# Editing a minibinder against a Drosophila TsetseEP domain protein

The target is the Protein TsetseEP domain-containing protein from Drosophila.

Target sequence: MWRLVLLLSILQSAYTNPITPCEKLHTVMVLEITAFTKKALNEGVELLQRVIDNAELLELSDIDRIMLEQFAEFIESRRHAVDSEELSDLLEELVELLDLEDVSQELDECENPVAKLLRQYGFDTFEKNLEKQLRTFIERTEYHVEAYLKRQYAKDSEMPTWFTEFQKENDIERKYLMFLEVLENIDC

Starting binder sequence: NEDTFDADLQAFSQGDPDAETLKAAIAYYKKLLEDMEDDDDDDEDFIYEVKKFIEILEDLLEELQ

A model of the two together, with the target as the first chain:
């Protein structure tokens, strides 16, 4: 029953052919990025929504209203996003959207009510959670790729070289970008 | 069995499953895992893969609740 429901939701689903170990790794990597990205986006949407809800009681400048409109547009975009590429693009947009609000450190005292609401309603917690979630995602990725490489007898792919460089990288944001790049270029 | 598992991996990677589908799949694979651990001749690698798949499904379900 649940397999049939799942298949109908994607129209042209599971192939009848056996998948290769490379294809299985790609599938697992897609699942992991999807789970991570949905969690990060949903927490971000909750933060933005709290700001919008609590800004209704304030007198806002035109600039502040435009920022809140951008938040609302982002929330709507999240509701329509489905595949992992769309979700990853939205996460980059969220980070950029919130990075503009980090300019608020020069406005800490009163001049940007939206930035104050972000901080009041959990911006610091969101950042800490995102970093923690990203570290967990990196650990899982390393395990999946390492397990895959141990089982592959022939080493004709770019994965061993990529994984060596991935393990050398200490910046978790760069590791995330390396993951996105290999996911796009994996050739099974 | 492994052929069904591979098909499920692909379907979940391509789909947008609802909470009822996720709950049913989690229950199914937890039962399968329990049966495989009682029968000591099963592939360690497959048991590990099922465990990780359950973890991913639980993460996905958490985001729908």
């Amino acid at each position: 029953m649940w397999r049939l429901v799942l298949l109908l939701s994607i129209l042209q689903s599971a192939y009848t052919n056996p998948i290769t170990p490379c294809e299985k790794l790609h599938t697992v990597m897609v699942l992991e990025i999807t789970a991570f990205t949905k969690k990060a986006l949903n927490e971000g949407v909750e933060l933005l929504q709290r700001v919008i809800d609590n800004a209704e009681l304030l007198e806002l400048s035109d600039i502040d209203r435009i920022m809140l409109e951008q938040f609302a547009e982002f929330i709507e975009s999240r509701r329509h996003a489905v595949d992992s590429e769309e979700l990853s693009d939205l996460l980059e947009e969220l980070v950029e959207l919130l990075d503009l609000e980090d300019v608020s450190q020069e406005l800490d005292e009163c001049e940007n009510p939206v930035a104050k609401l972000l901080r009041q309603y959990g911006f610091d917690t969101f950042e800490k959670n995102l970093e923690k979630q990203l570290r967990t995602f990196i650990e899982r990725t390393e395990y999946h790729v390492e397990a895959y490489l141990k089982r592959q007898y022939a080493k004709d792919s770019e994965m061993p070289t990529w994984f060596t460089e991935f393990q050398k990288e200490n910046d978790i944001e760069r590791k995330y970008l390396m993951f996105l790049e290999v996911l796009e270029n994996i050739d099974c | 069995n492994e052929d069904t598992f591979d098909a499920d991996l692909q379907a979940f990677s391509q789909g947008d499953p609802d909470a009822e589908t996720l709950k049913a799949a989690i229950a199914y694979y937890k039962k399968l895992l329990e049966d495989m651990e009682d029968d000591d001749d099963d592939d360690e690698d497959f048991i590990y893969e099922v465990k990780k798949f359950i973890e991913i499904l639980e993460d996905l379900l958490e985001e729908l609740q």

Every structure here is computed, and every statement about binding is inferred from those models rather than measured.

## A11I and Y29A

With A11I and Y29A, the binder is predicted to bind much more weakly. In the starting design, our template, Ala11 on helix 1 rests against target Leu6, and Tyr29 on helix 2 against target Trp2. The variant has no reliable pose. Branched isoleucine could crowd Leu6, or removing the tyrosine ring could leave Trp2 poorly supported.

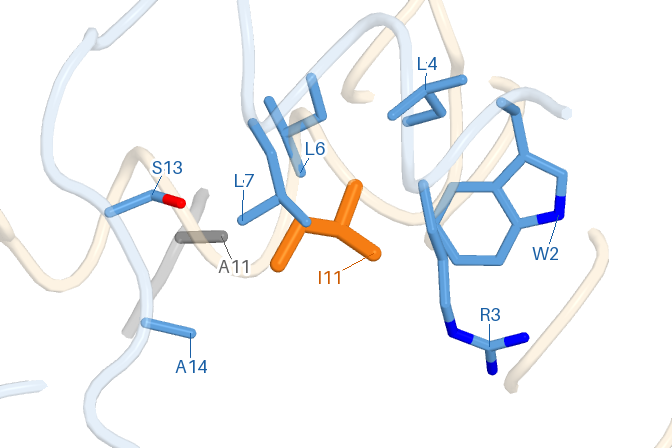
A11I overlaid on the template's pose near target Trp2, Arg3 and Leu6, with the old side chain gray, the new one orange and target residues blue. Only one of the repeated predictions is pictured each time, with dashes for its possible hydrogen bonds; the discussion ignores those that don't recur across predictions.

## A25R and L60N

The calculation strongly disfavors A25R with L60N. Binder Ala25 lies against target Trp2, and Leu60 on helix 3 covers target Ala35. Both edits put polar groups at nonpolar contacts, and either could explain why the complex no longer models convincingly.

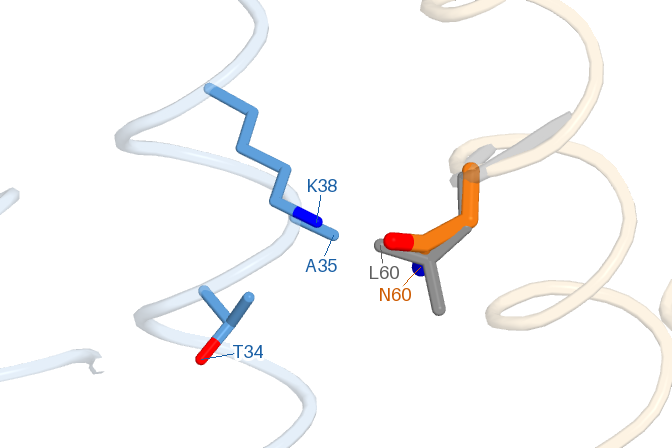
L60N overlaid on the template's pose, beside target Thr34, Ala35 and Lys38.

## D6N

D6N alone is predicted to weaken binding sharply. Binder Asp6, on helix 1, touches target Ile19 and forms a salt bridge with target Lys24. Asparagine is almost the same shape but neutral, so the loss of a dependable pose suggests that the charge matters here.

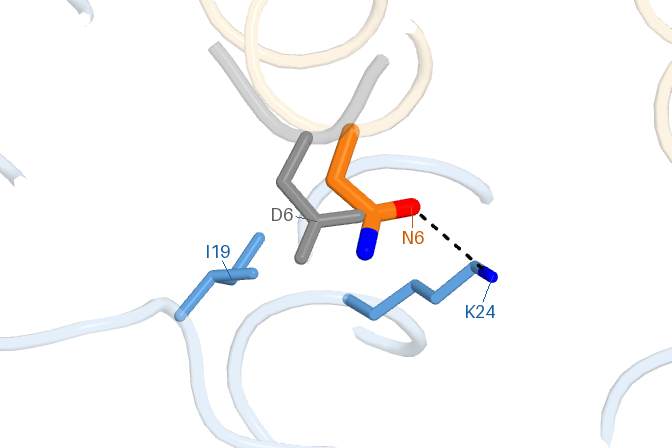
D6N with target Ile19 and Lys24.

## D16N and Y48W

Pairing D16N with Y48W gives a design predicted to bind far more weakly. In the template, the binder's loop residue Asp16 pairs with target Lys38 and touches target Val82, while Tyr48 on helix 3 leans on target Tyr143. One edit removes a charge and the other enlarges a ring. Without a trustworthy model of the variant, we cannot tell which costs more.

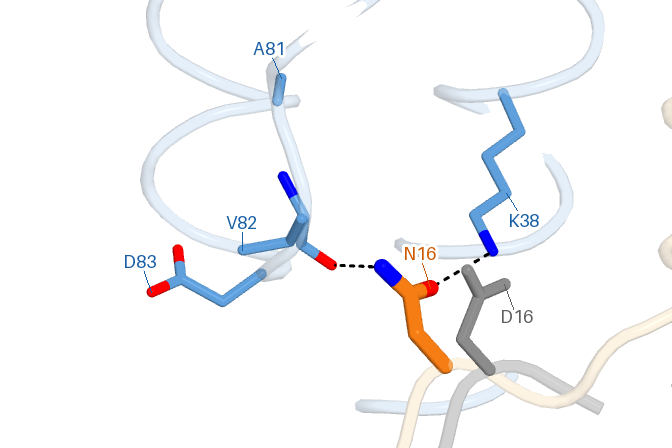
D16N near target Lys38 and Val82.

## A11I and D45M

A11I together with D45M is heavily disfavored by the calculation, and its placement is uncertain. Binder Asp45, on helix 3, only grazes target Arg151, though methionine would remove any electrostatic attraction to it. Both designs carrying A11I fare badly, which hints at limited room beside target Leu6, but that edit is not isolated.

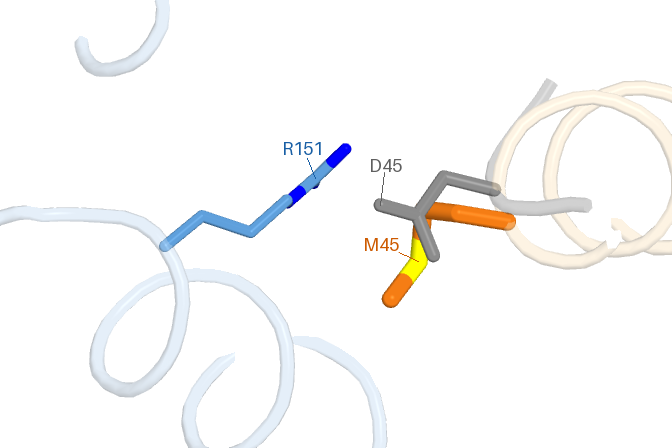
D45M overlaid on the template's pose, near target Arg151.

## A7Q and K52A

The design with A7Q and K52A is predicted to bind more tightly. Neither alanine nor glutamine at binder position 7, on helix 1, makes a steady contact in this comparison. On helix 3, Lys52 lies against target His144, whereas Ala52 just brushes it and target Arg140. Removing a positive charge near that arginine may help, although the two edits cannot be separated.

Elsewhere, binder Asp45 gains a hydrogen bond to target Tyr143, and binder Asp59 switches its salt bridge from target Arg140 to Lys39. Binder Asp16 loses its bridge to target Lys38, so that pairing appears dispensable. This design becomes the template.

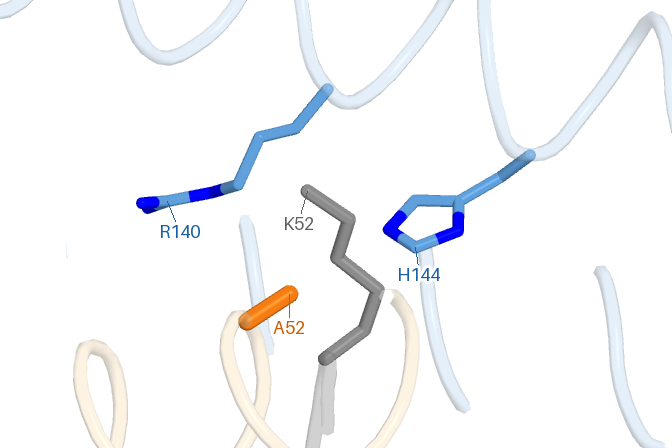
K52A with target Arg140 and His144.

## A24P

A24P is predicted to bind more weakly than the new template. Proline at this helix 2 position still touches target Trp2, as alanine does, but binder Tyr28 loses contact with target Arg3. Proline lacks the amide hydrogen used in helical hydrogen bonding and may distort the helix. The salt bridges from binder Asp16 to target Lys38 and from binder Asp59 to target Arg140 return without rescuing the design.

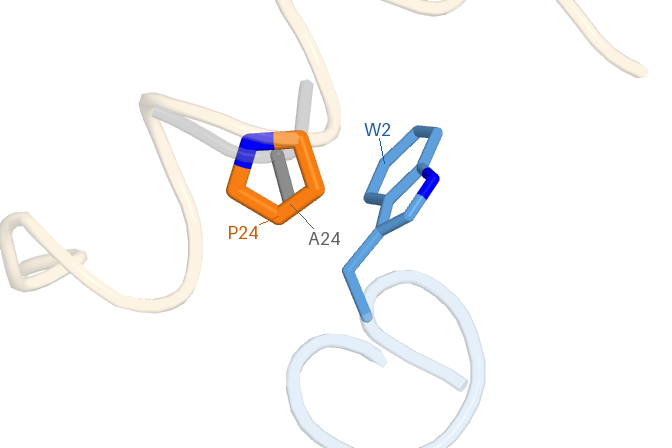
A24P beside target Trp2.

## Y48M and I56S

Predicted binding falls steeply with Y48M and I56S, and no credible pose emerges. Both sit on helix 3, where Tyr48 meets target Tyr143 and Ile56 lies across target Leu31 and Glu32. Methionine gives up the aromatic face, and serine gives up most of a hydrophobic side chain. Either loss of packing could be responsible.

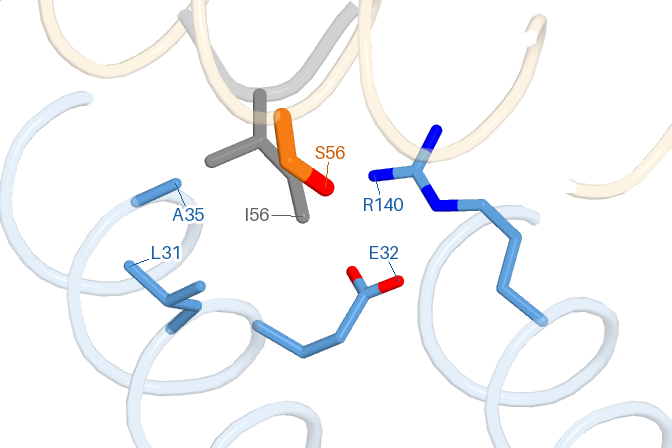
I56S overlaid on the template's pose, with target Leu31, Glu32, Ala35 and Arg140.

## S13R and A25L

S13R with A25L is also strongly disfavored in the calculation. Binder Ser13, on helix 1, sits against target Leu31, and binder Ala25 against target Trp2. Both small residues become much larger, so crowding is plausible, though the variant's pose is too uncertain to locate a clash.

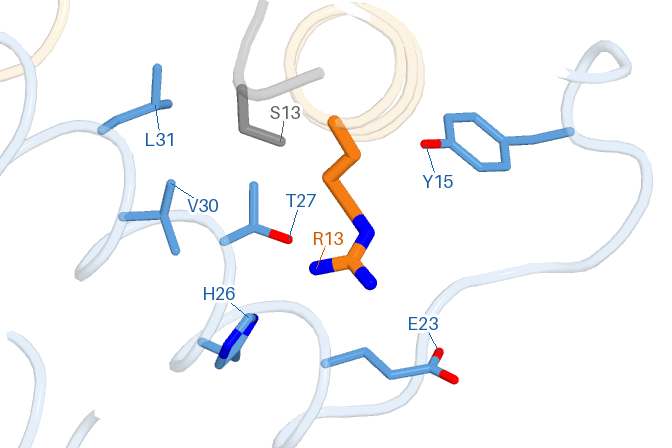
S13R overlaid on the template's pose, near target Thr27, Val30 and Leu31.

## A25W

On its own, A25W is predicted to bind much more weakly, with no settled pose. Tryptophan might seem a natural partner for target Trp2, but the methyl group of binder Ala25 already reaches that ring. Arginine, leucine and tryptophan at position 25 all appear in poorly faring designs, and this isolated edit suggests that size is their shared problem.

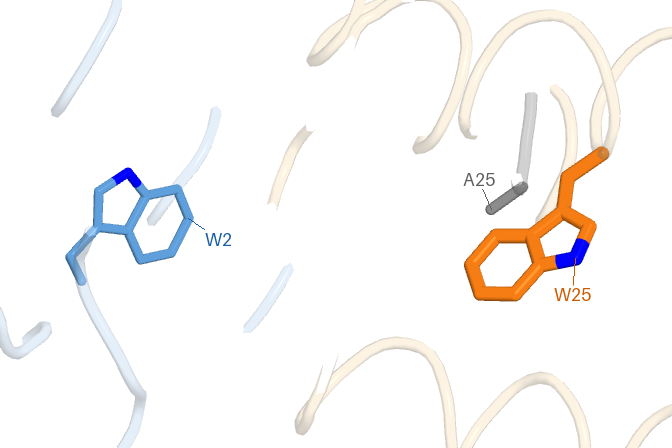
A25W beside target Trp2.

## D59T

The calculation favors D59T. In the template, Asp59 on helix 3 forms a salt bridge with target Lys39. Threonine instead packs against both Lys39 and target Ala35. Its methyl group probably suits the alanine and the lysine's aliphatic stem, while an exposed salt bridge, competing with water, may be worth little. The template now carries A7Q, K52A and D59T.

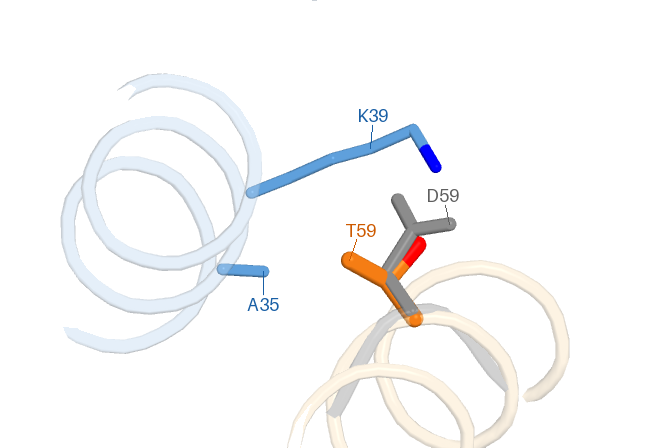
D59T with target Ala35 and Lys39.

## D3N and E49D

Weaker binding is predicted for D3N with E49D. Binder position 3, on helix 1, has no lasting target contact before or after. On helix 3, Asp49 keeps the salt bridge that Glu49 makes with target Lys24. Binder Thr21 gains contact with target Trp2 and binder Asp45 pairs with target Arg151, while binder Glu63 stops packing against target Asn42. These shifts offer no clear explanation.

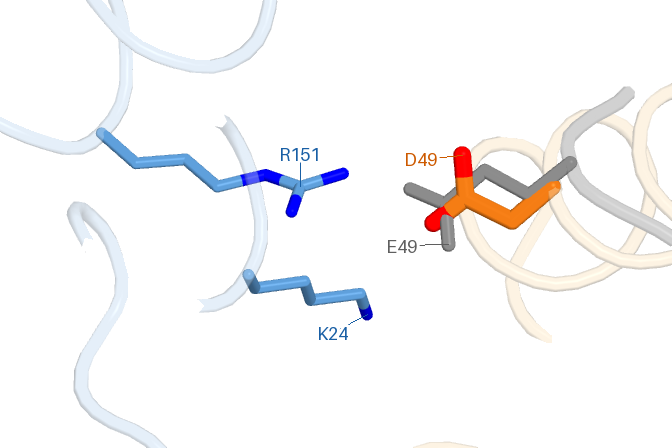
E49D with target Lys24 and Arg151.

## Q10R and E55H

Q10R with E55H leaves predicted binding about the same. On helix 1, Gln10 touches target Tyr15 and Ile19. Arg10 keeps the Ile19 contact, packs against target Ala14, hydrogen bonds to the backbone of Ala14 and Asn17, and pairs with target Glu23. On helix 3, His55 replaces the salt bridge from Glu55 to target Arg140 with a hydrogen bond and packing.

Binder Asp16 and Pro17 also pick up contacts with target Ser9 and Leu6, respectively, while binder Leu9 loses target Val28. Gains and losses may cancel, or none may matter much. The template stays as it is.

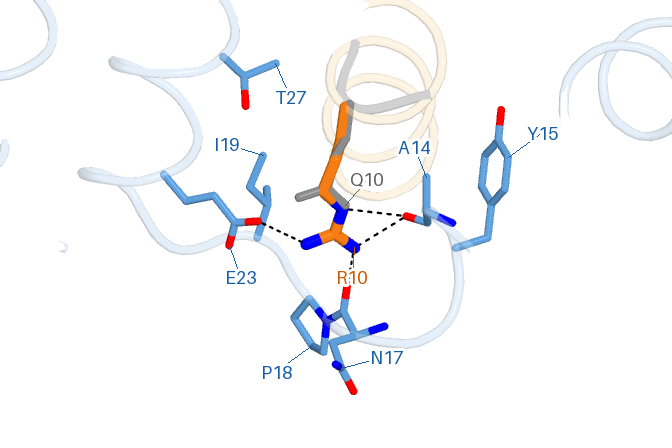
Q10R among target Ala14, Tyr15, Asn17, Ile19 and Glu23.

## E49D

By itself, E49D is predicted to bind more weakly, so D3N is not needed to account for the earlier decline. The salt bridge to target Lys24 again survives, and the contacts do not reveal the cause. Aspartate is a methylene shorter than glutamate and less comfortable in a helix, so poorer reach or helix stability may contribute.

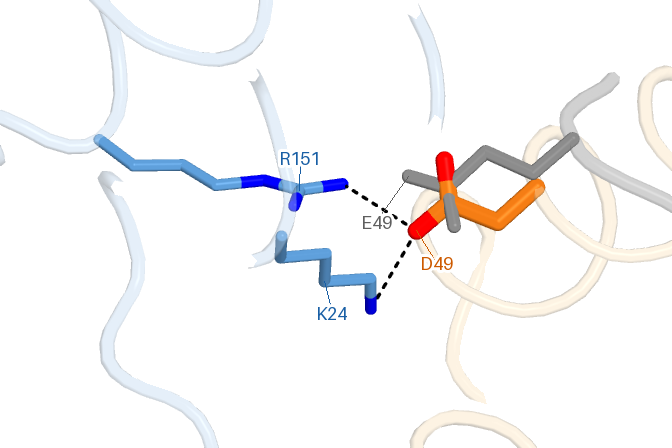
E49D alone, with target Lys24 and Arg151.

## Y28D

Y28D makes essentially no difference to predicted binding. Binder Tyr28, on helix 2, packs against target Trp2 and Arg3, whereas aspartate hydrogen bonds to Trp2. Binder Thr21 also comes against Trp2, and binder Gln14 against target Ile10. These new contacts may offset the missing ring. The template keeps its tyrosine.

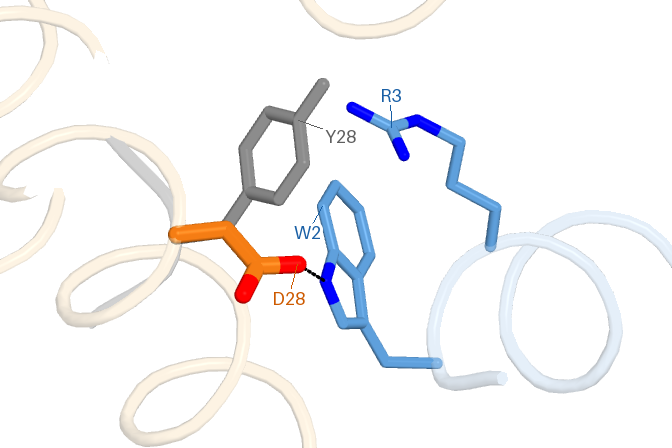
Y28D with target Trp2 and Arg3.

## Y29L and E63F

Y29L combined with E63F is predicted to bind far more weakly, and the model cannot place the binder with confidence. Leucine removes the ring that binder Tyr29 sets against target Trp2. Near the end of helix 3, Glu63 lies along target Lys38 and Lys39 and hydrogen bonds to target Asn42, a polar role that phenylalanine cannot fill. Either edit may be to blame.

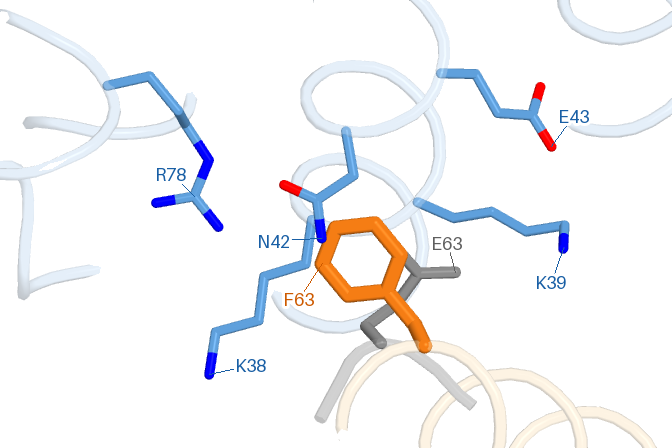
E63F overlaid on the template's pose, near target Lys38, Lys39 and Asn42.

## What this target wants from a binder

The best design carries A7Q, K52A and D59T. It is predicted to bind much more tightly than the start, with a confidently modelled interface in which binder Gln7 now touches target Tyr15.

Final sequence: NEDTFDQDLQAFSQGDPDAETLKAAIAYYKKLLEDMEDDDDDDEDFIYEVKAFIEILETLLEELQ

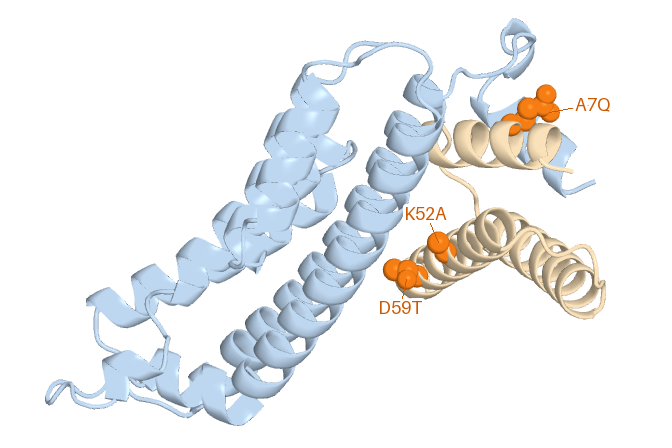
The final complex, with the target pale blue, the binder pale orange and side chains that differ from the start as orange spheres.

Around target Trp2 and Leu6, the predictions favor a close fit built from binder Ala11, Phe12, Ala24, Ala25 and Tyr29. Avoid bulk at position 25 and proline at 24. A small residue at 11 and a ring at 29 look prudent, though the evidence comes from paired edits. Position 28 is more forgiving and accepts aspartate.

At target Lys24, the predictions favor acidic partners: aspartate over asparagine at binder position 6, and glutamate over aspartate at 49.

Along target Val28, Leu31 and Ala35, the modelled interface rests on binder Leu9, Phe53, Ile56 and Leu60, with little Ser13 alongside. Threonine is favored over aspartate at 59, and Ala52 is favored in combination with Gln7. Paired edits also suggest keeping binder Tyr48 against target Tyr143, a polar residue at 63 near target Asn42, and hydrophobic side chains at 56 and 60. Throughout, extra salt bridges and hydrogen bonds do not reliably improve the prediction, and how well each side chain fits its site appears to matter more.